Mutating a nanobody against a Dabb family protein

The target is a Dabb family protein from Pararobbsia silviterrae: MPIRHIVLCQFRPDVPVSAQQDLIDKIEALGKIDGIRFEHFSSGRNVSEEGRSNGFESGFSMDFADAGALTAYLVHPEHQKLGAALVALLESGIDSLCVFDMDIGVHG

The starting binder is a nanobody, numbered sequentially rather than by an antibody scheme: DVQLVESGGGLVQPGGSLRLSCAASESIIRFYIMAWYRQGPGEQRELVAVIAKNGMTNYADSVKGRFTISRDNAKNMVYLLMSNLRPEDTAVYYCNRAYYGPWGQGTQVTVSS

Predicted structure:
């Protein structure tokens, strides 16, 4: 069951865009280290005009081949380091992080 | 929010063992990746061990082969079994859900002859 891991963030206003991007680039680079494998990394800012984004103005996503690959990423010490660094830049810590793991198998 | 309370620390000689415990205020640990962190004197807090919902584990290189993280979802507990302790393992140890915070008081481990 392939999974699209989607992360939306509310960065603090005092965090420069360059610092936000630097962290997201480091997360992308995790796909190259031993023990982590994902594909189709994308990142960007919110361009929705519907007013329904609830303050989540930045995000990224990547695809995992199955739940095992996603779990290996989540428990990896390098991911844990970057996850902590991400949360430290958010407006309300962990409450400014929205994670959605989408089943993208034959339906997606 | 969930309250996490660490216990089981103490003074131990090099080569000794300790088992740390992490108790949650509610029966919700089964829904989360859980981790142990430590912070030595003048150091930044670092990951020690992590355990996923499905039981998959990972460890910092400095503790591989010596430490074992486990969970007991029925008792709402997470454990860290520390063996062959070294002076550099001296730190305050914290348990937490993944992604850091809020932090509890931790439990002090001191490895000294």
């Amino acid at each position: 069951m392939p999974i699209r891991h989607i992360v939306l963030c509310q960065f603090r206003p005092d965090v420069p865009v360059s610092a936000q991007q630097d962290l997201i680039d480091k997360i992308e680079a995790l796909g190259k280290i031993d023990g982590i494998r994902f594909e189709h990394f994308s990142s960007g800012r919110n361009v929705s005009e519907e007013g329904r984004s609830n303050g989540f103005e930045s995000g990224f996503s990547m695809d995992f081949a199955d739940a095992g690959a996603l779990t290996a990423y989540l428990v990896h010490p390098e991911h844990q380091k970057l996850g902590a660094a991400l949360v430290a830049l958010l407006e309300s810590g962990i409450d400014s992080l929205c994670v959605f793991d989408m089943d993208i198998g034959v339906h997606g | 929010d969930v309250q996490l309370v660490e216990s089981g620390g103490g003074l131990v000689q090099p080569g000794g063992s300790l088992r740390l415990s992490c108790a949650a205020s509610e029966s919700i640990i089964r829904f989360y990746i859980m981790a142990w962190y430590r912070q030595g004197p003048g150091e930044q807090r670092e990951l020690v061990a992590v355990i996923a919902k499905n039981g998959m584990t990972n460890y910092a290189d400095s503790v591989k082969g010596r430490f074992t993280i486990s969970r007991d979802n029925a008792k709402n507990m997470v454990y860290l079994l520390m063996s062959n302790l070294r002076p550099e393992d001296t730190a305050v140890y914290y348990c937490n859900r993944a992604y850091y915070g809020p932090w509890g008081q931790g439990t002090q481990v001191t490895v000294s002859s």

All structures and changes in binding described here are computed predictions, and none has been checked by measurement.

The first step mutates the starting design, the initial incumbent. Binder V50 in CDR2 packs against target V75, while Y100 in CDR3 has no steady contact. Should V50T/Y100W go into the affinity-maturation round?

Result: No; it is predicted to undermine binding. The variant cannot be placed on the target with confidence. Threonine may put an unwelcome hydroxyl against nonpolar V75, or tryptophan may be too bulky; the pair does not tell which.

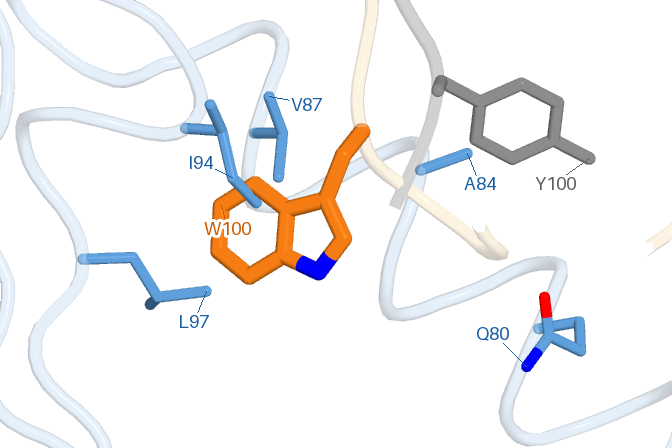
Y100W on the incumbent's pose near target Q80, A84, V87, I94 and L97, with the old side chain gray, the new one orange and target residues blue. Dashes in these pictures mark polar contacts in a single prediction; the description keeps to bonds found in a majority of the models.

Binder N58 in CDR2 rests on target V75 and P77, and Y99 in CDR3 on target H79 and G83. Is the nanobody a worse binder than the incumbent after N58T/Y99W?

Result: Yes, it is predicted to bind worse, and no reliable pose emerges. A branched threonine or a larger ring system could each disturb a close fit against the target's helices.

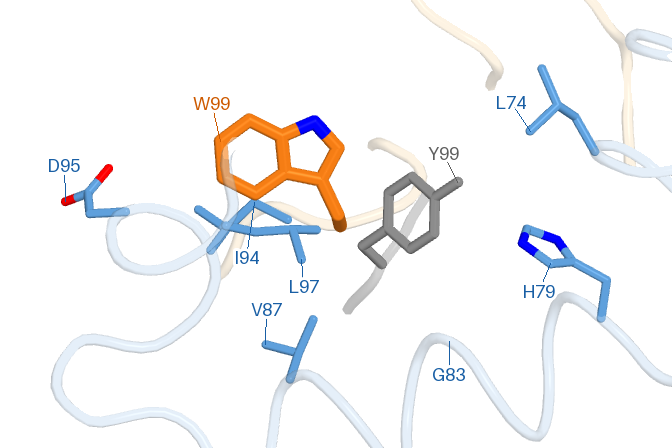
Y99W on the incumbent's pose, with target L74, H79, G83, V87 and I94.

In CDR3, binder A98 only grazes target Q80, and Y99 lies against H79 and G83. Does A98S/Y99F improve affinity for the target?

Result: Yes, predicted affinity improves, and this becomes the incumbent. S98 hydrogen-bonds to target Q80, F99 extends its packing to Q80, A84 and V87, and binder Y100 gains target L97. Serine offers the glutamine a polar partner, while losing the tyrosine hydroxyl probably lets the ring settle on a largely nonpolar surface. Either or both may account for the gain.

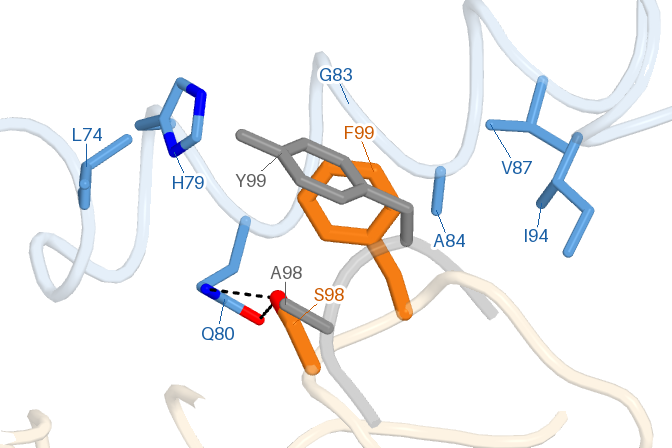
A98S/Y99F with target H79, Q80, G83, A84 and V87.

Binder N58 still touches target V75 and P77, and F99 covers H79, Q80, G83, A84 and V87. What happens to affinity when N58F/F99L is introduced?

Result: Predicted affinity falls sharply, and the binding pose becomes uncertain. Leucine is hydrophobic but lacks the flat ring that spans this patch, and phenylalanine may crowd position 58.

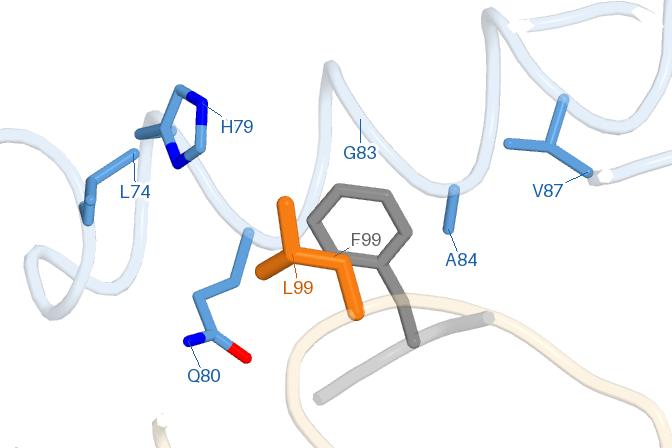
F99L with target H79, Q80, G83, A84 and V87.

Binder I33 in CDR1 packs against target L74, and Y59 in CDR2 just brushes target P77. In terms of binding, is I33V/Y59W an improvement or a regression over the incumbent?

Result: A predicted improvement, so both mutations are carried forward. V33 still packs against L74, and W59 remains marginal to P77. These nearly unchanged contacts do not explain the gain.

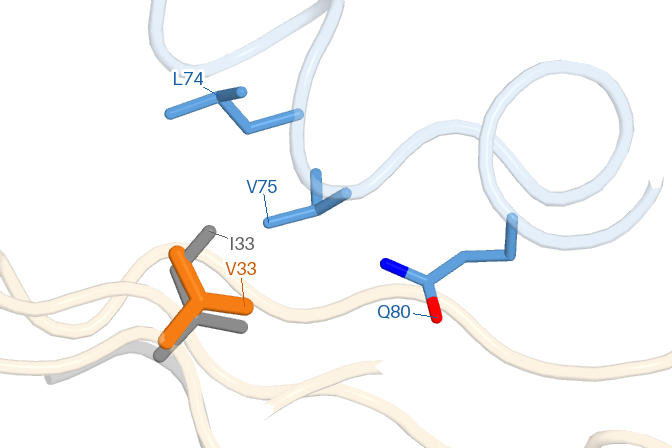
I33V with target L74, V75 and Q80.

Binder V33 meets target L74, and Y100 now lies on target V87, I94 and L97. How does V33I/Y100R bind compared with the incumbent?

Result: It is predicted to bind much more weakly. I33 keeps L74, but R100 retains only I94, and a hydrogen bond from binder Y37 to target Q80 disappears. A charged, flexible arginine is probably a poor cover for these hydrophobic residues, though the return to isoleucine may also contribute.

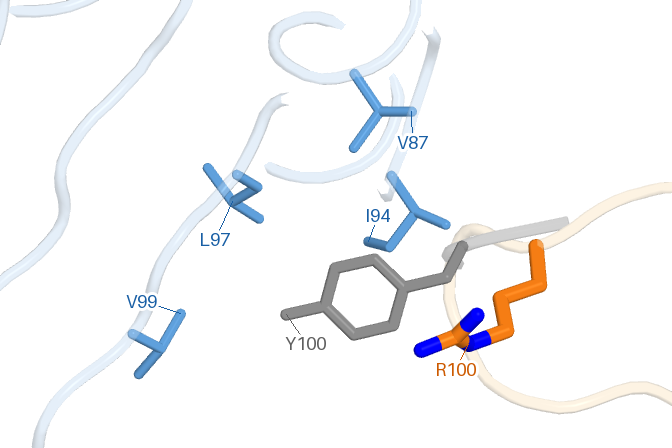
Y100R with target V87, I94, L97 and V99.

Binder R30 in CDR1 makes no lasting contact, whereas S98 hydrogen-bonds to target Q80. Should R30S/S98G go into the affinity-maturation round?

Result: No; it is predicted to undermine binding severely. Neither new residue holds a steady contact. Glycine removes the hydroxyl that partnered Q80 and may loosen CDR3, which makes it the likelier cause, although an indirect effect of R30S remains possible.

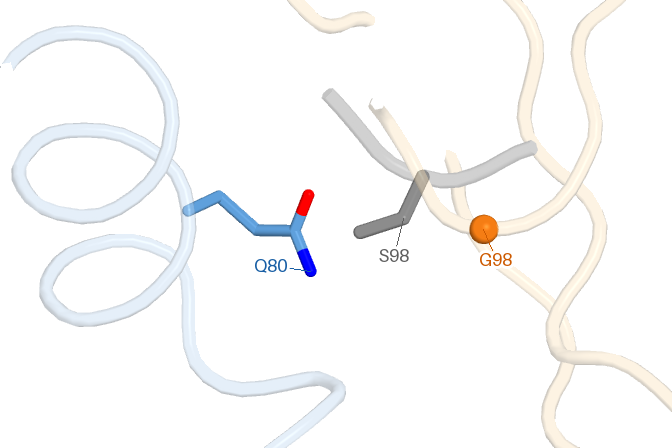
S98G with target Q80.

Binder V33 and V50 sit against the neighboring target residues L74 and V75, respectively. Is the nanobody a worse binder than the incumbent after V33Y/V50F?

Result: Yes, it is predicted to bind far worse, with no trustworthy placement on the target. Aromatic rings may need more room than the valines leave beside this helix.

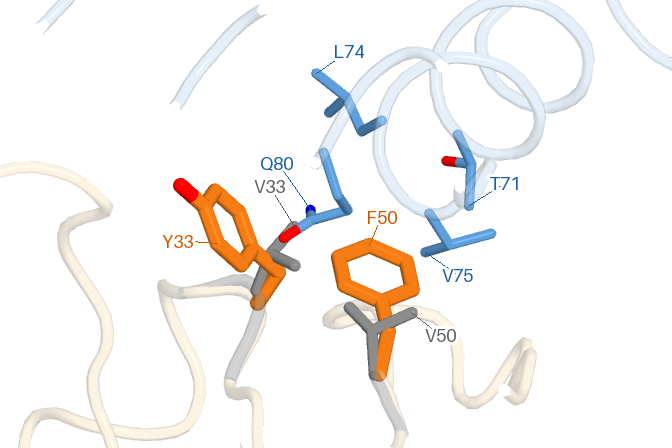
V33Y/V50F on the incumbent's pose, with target T71, L74, V75 and Q80.

Binder W59 lightly touches target P77, while F99 spans the target patch from H79 to V87. Does W59I/F99L improve affinity?

Result: No, predicted affinity drops steeply, and the pose is again unresolved. Leucine at 99 has now fared badly alongside two different mutations, suggesting that the ring matters, although neither pair isolates it.

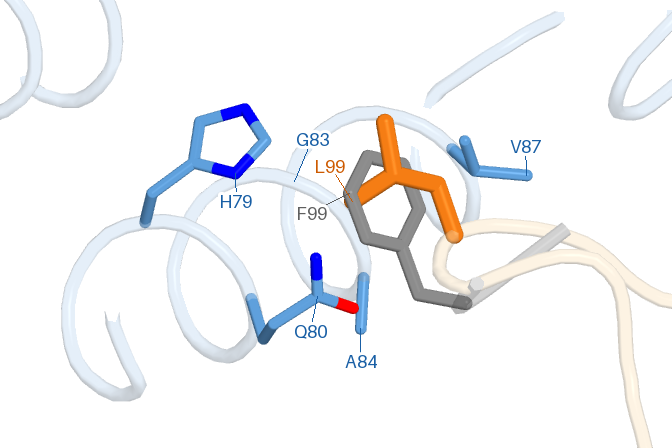
F99L with target H79, Q80, G83, A84 and V87.

Binder M56 in CDR2 lies across target T71, A72 and V75, and F99 contacts H79, Q80, G83, A84 and V87. What happens to affinity when M56I/F99Y is introduced?

Result: Affinity is predicted to fall a long way, and no dependable pose is found. Branched isoleucine may not follow the helix surface as flexible methionine does, and tyrosine returns a hydroxyl to a mostly nonpolar patch.

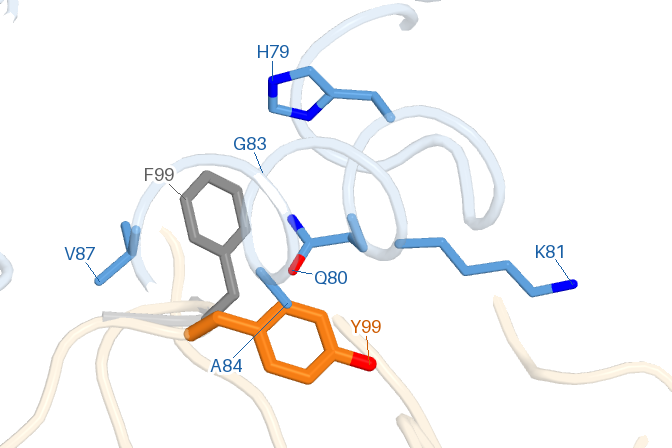
F99Y with target H79, Q80, G83, A84 and V87.

In CDR2, binder I51 hardly reaches target V75, while M56 packs against T71, A72 and V75. For binding, is I51L/M56S an improvement or a regression?

Result: A large predicted regression, leaving the binder's position in doubt. Serine is probably too short and polar to replace methionine's packing, and I51L might also shift the loop.

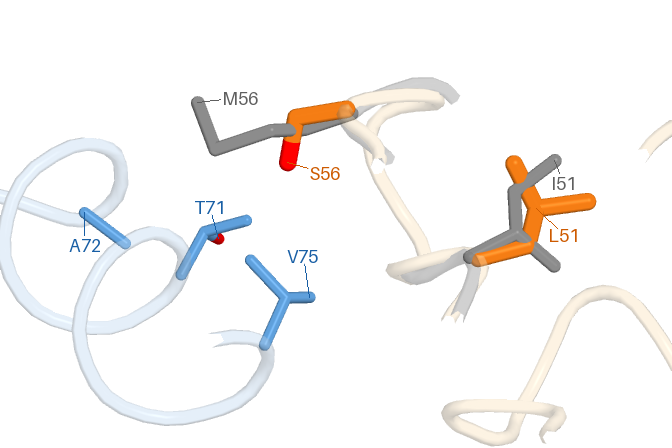
I51L/M56S on the incumbent's pose, with target T71, A72 and V75.

Binder I29 in CDR1 has no regular contact with the target, and F99 occupies its patch between target H79 and V87. How does I29F/F99Y bind compared with the incumbent?

Result: It is expected to bind far more weakly. F29 stays out of steady contact, and Y99 keeps only A84. This suggests that the hydroxyl displaces the ring and fits the narrower packing of the original Y99, although I29F could act indirectly.

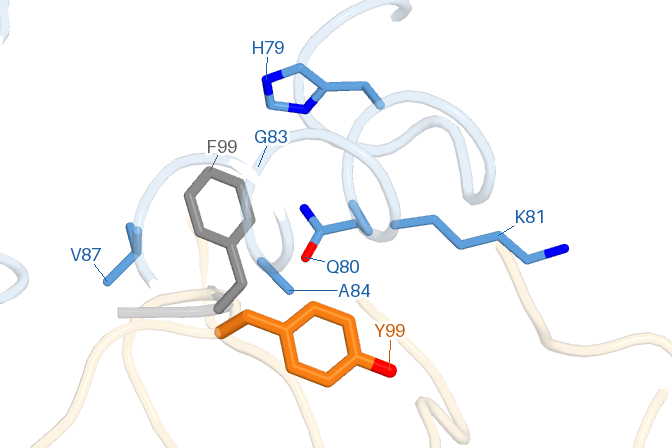
F99Y with target H79, Q80, K81, G83, A84 and V87.

Binder R97 and G101 in CDR3 each only skim target I94. Should R97G/G101S go into the affinity-maturation round?

Result: Yes; it is predicted to boost binding, and it becomes the incumbent. Neither new residue contacts the target steadily, but binder Y32 in CDR1 now hydrogen-bonds to target T71 and packs on T71 and L74. Meanwhile, binder V33 loses its packing on L74, Y37 its bond to Q80, and Y100 its contact with L97. The benefit looks indirect, perhaps because a reshaped CDR3 lets the nanobody sit differently.

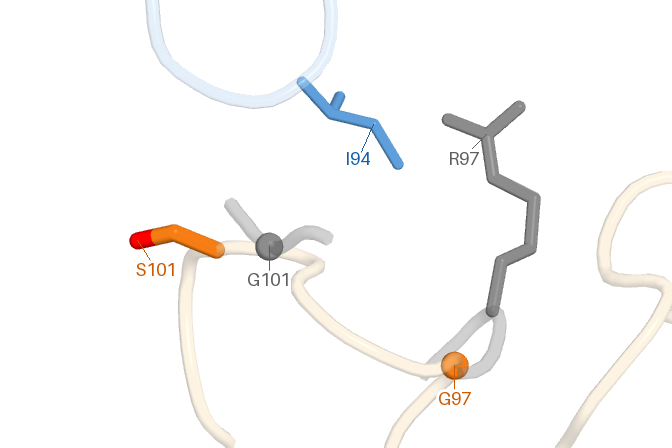
R97G/G101S with target I94.

In CDR2, binder N54 makes glancing contact with target T71, and N58 packs against V75 and P77. Is the nanobody a worse binder than the incumbent after N54H/N58D?

Result: Yes, it is predicted to bind much worse, and no convincing pose remains. Aspartate is about the size of asparagine, but its charge may be costly beside valine and proline. The histidine's share is unknown.

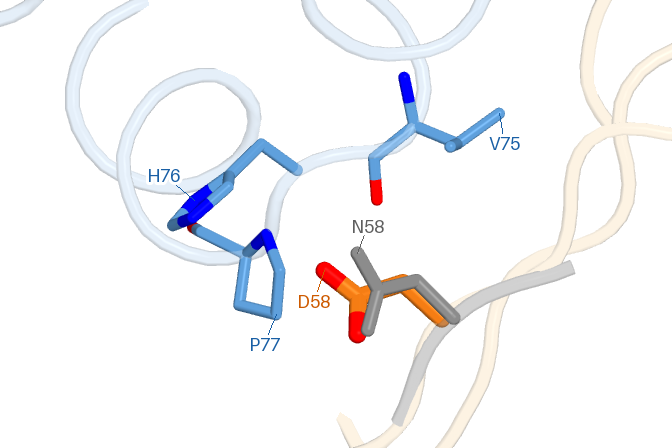
N58D on the incumbent's pose, with target V75, H76 and P77.

Binder Y32 hydrogen-bonds to target T71 and packs on T71 and L74, while N54 lies at the fringe of T71. Does Y32W/N54Y improve affinity?

Result: No, predicted affinity drops. W32 only brushes T71 and L74, and Y54 has no steady contact. Tryptophan lacks tyrosine's hydroxyl and has a different shape, which plausibly costs both the bond and the packing.

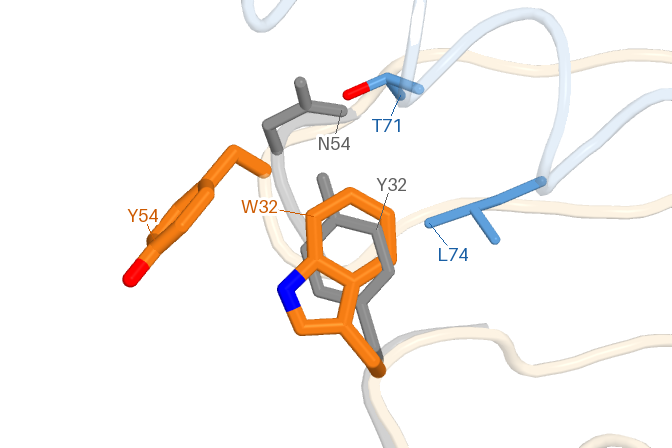
Y32W/N54Y with target T71 and L74.

Binder V33 now sits loosely near target L74, V75 and Q80, while M56 still covers T71, A72 and V75. What happens to affinity when V33I/M56T is introduced?

Result: Predicted affinity falls substantially, and the variant has no well-defined pose. Threonine, like isoleucine and serine before it, may lack methionine's reach, though the extra bulk at 33 could also matter.

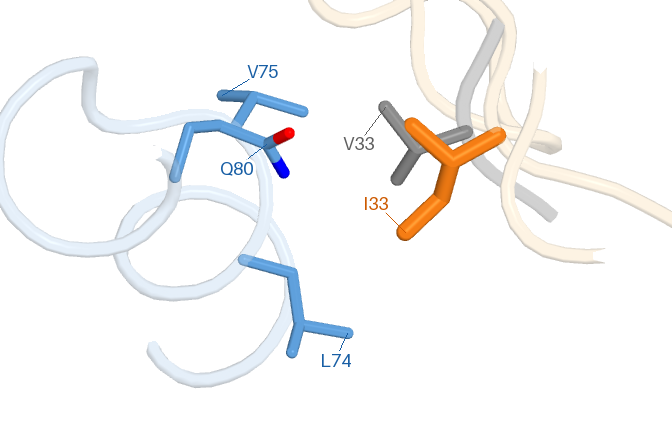
V33I on the incumbent's pose, with target L74, V75 and Q80.

The best design overall carries I33V/Y59W/R97G/A98S/Y99F/G101S. It is predicted to bind far better than the start, with moderate confidence in its modelled interface.

Its sequence is: DVQLVESGGGLVQPGGSLRLSCAASESIIRFYVMAWYRQGPGEQRELVAVIAKNGMTNWADSVKGRFTISRDNAKNMVYLLMSNLRPEDTAVYYCNGSFYSPWGQGTQVTVSS

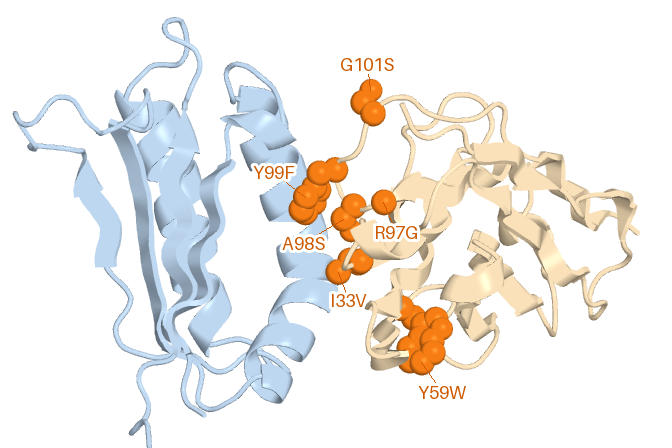
The whole final complex, with the target pale blue, the binder pale orange and side chains that differ from the start as orange spheres.

The predictions favor a binder that covers the target's mostly nonpolar helical surface and supplies hydrogen bonds to target T71 and Q80. In CDR3, they favor phenylalanine at 99, packing on target H79, Q80, G83, A84, V87 and I94, next to a small polar serine at 98 that bonds to Q80. In CDR1, tyrosine at 32 provides both a hydroxyl for T71 and a ring against T71 and L74.

Elsewhere on the binder, they favor long, flexible M56 across target T71, A72 and V75, compact V50 against V75 and Q80, neutral N58 against V75 and P77, and hydrophobic framework L47 against P77 and Q80, though L47 is never varied. V33, W59, G97 and S101 accompany predicted gains without strong final contacts of their own.

The predictions disfavor leucine, tyrosine or tryptophan at binder position 99, glycine at 98, tryptophan at 32, short or branched residues at 56, and paired aromatic rings at 33 and 50. They also disfavor threonine at 50, threonine, phenylalanine or aspartate at 58, and arginine or tryptophan at 100. Because every mutation comes with a partner, each of these preferences is an inference from pairs.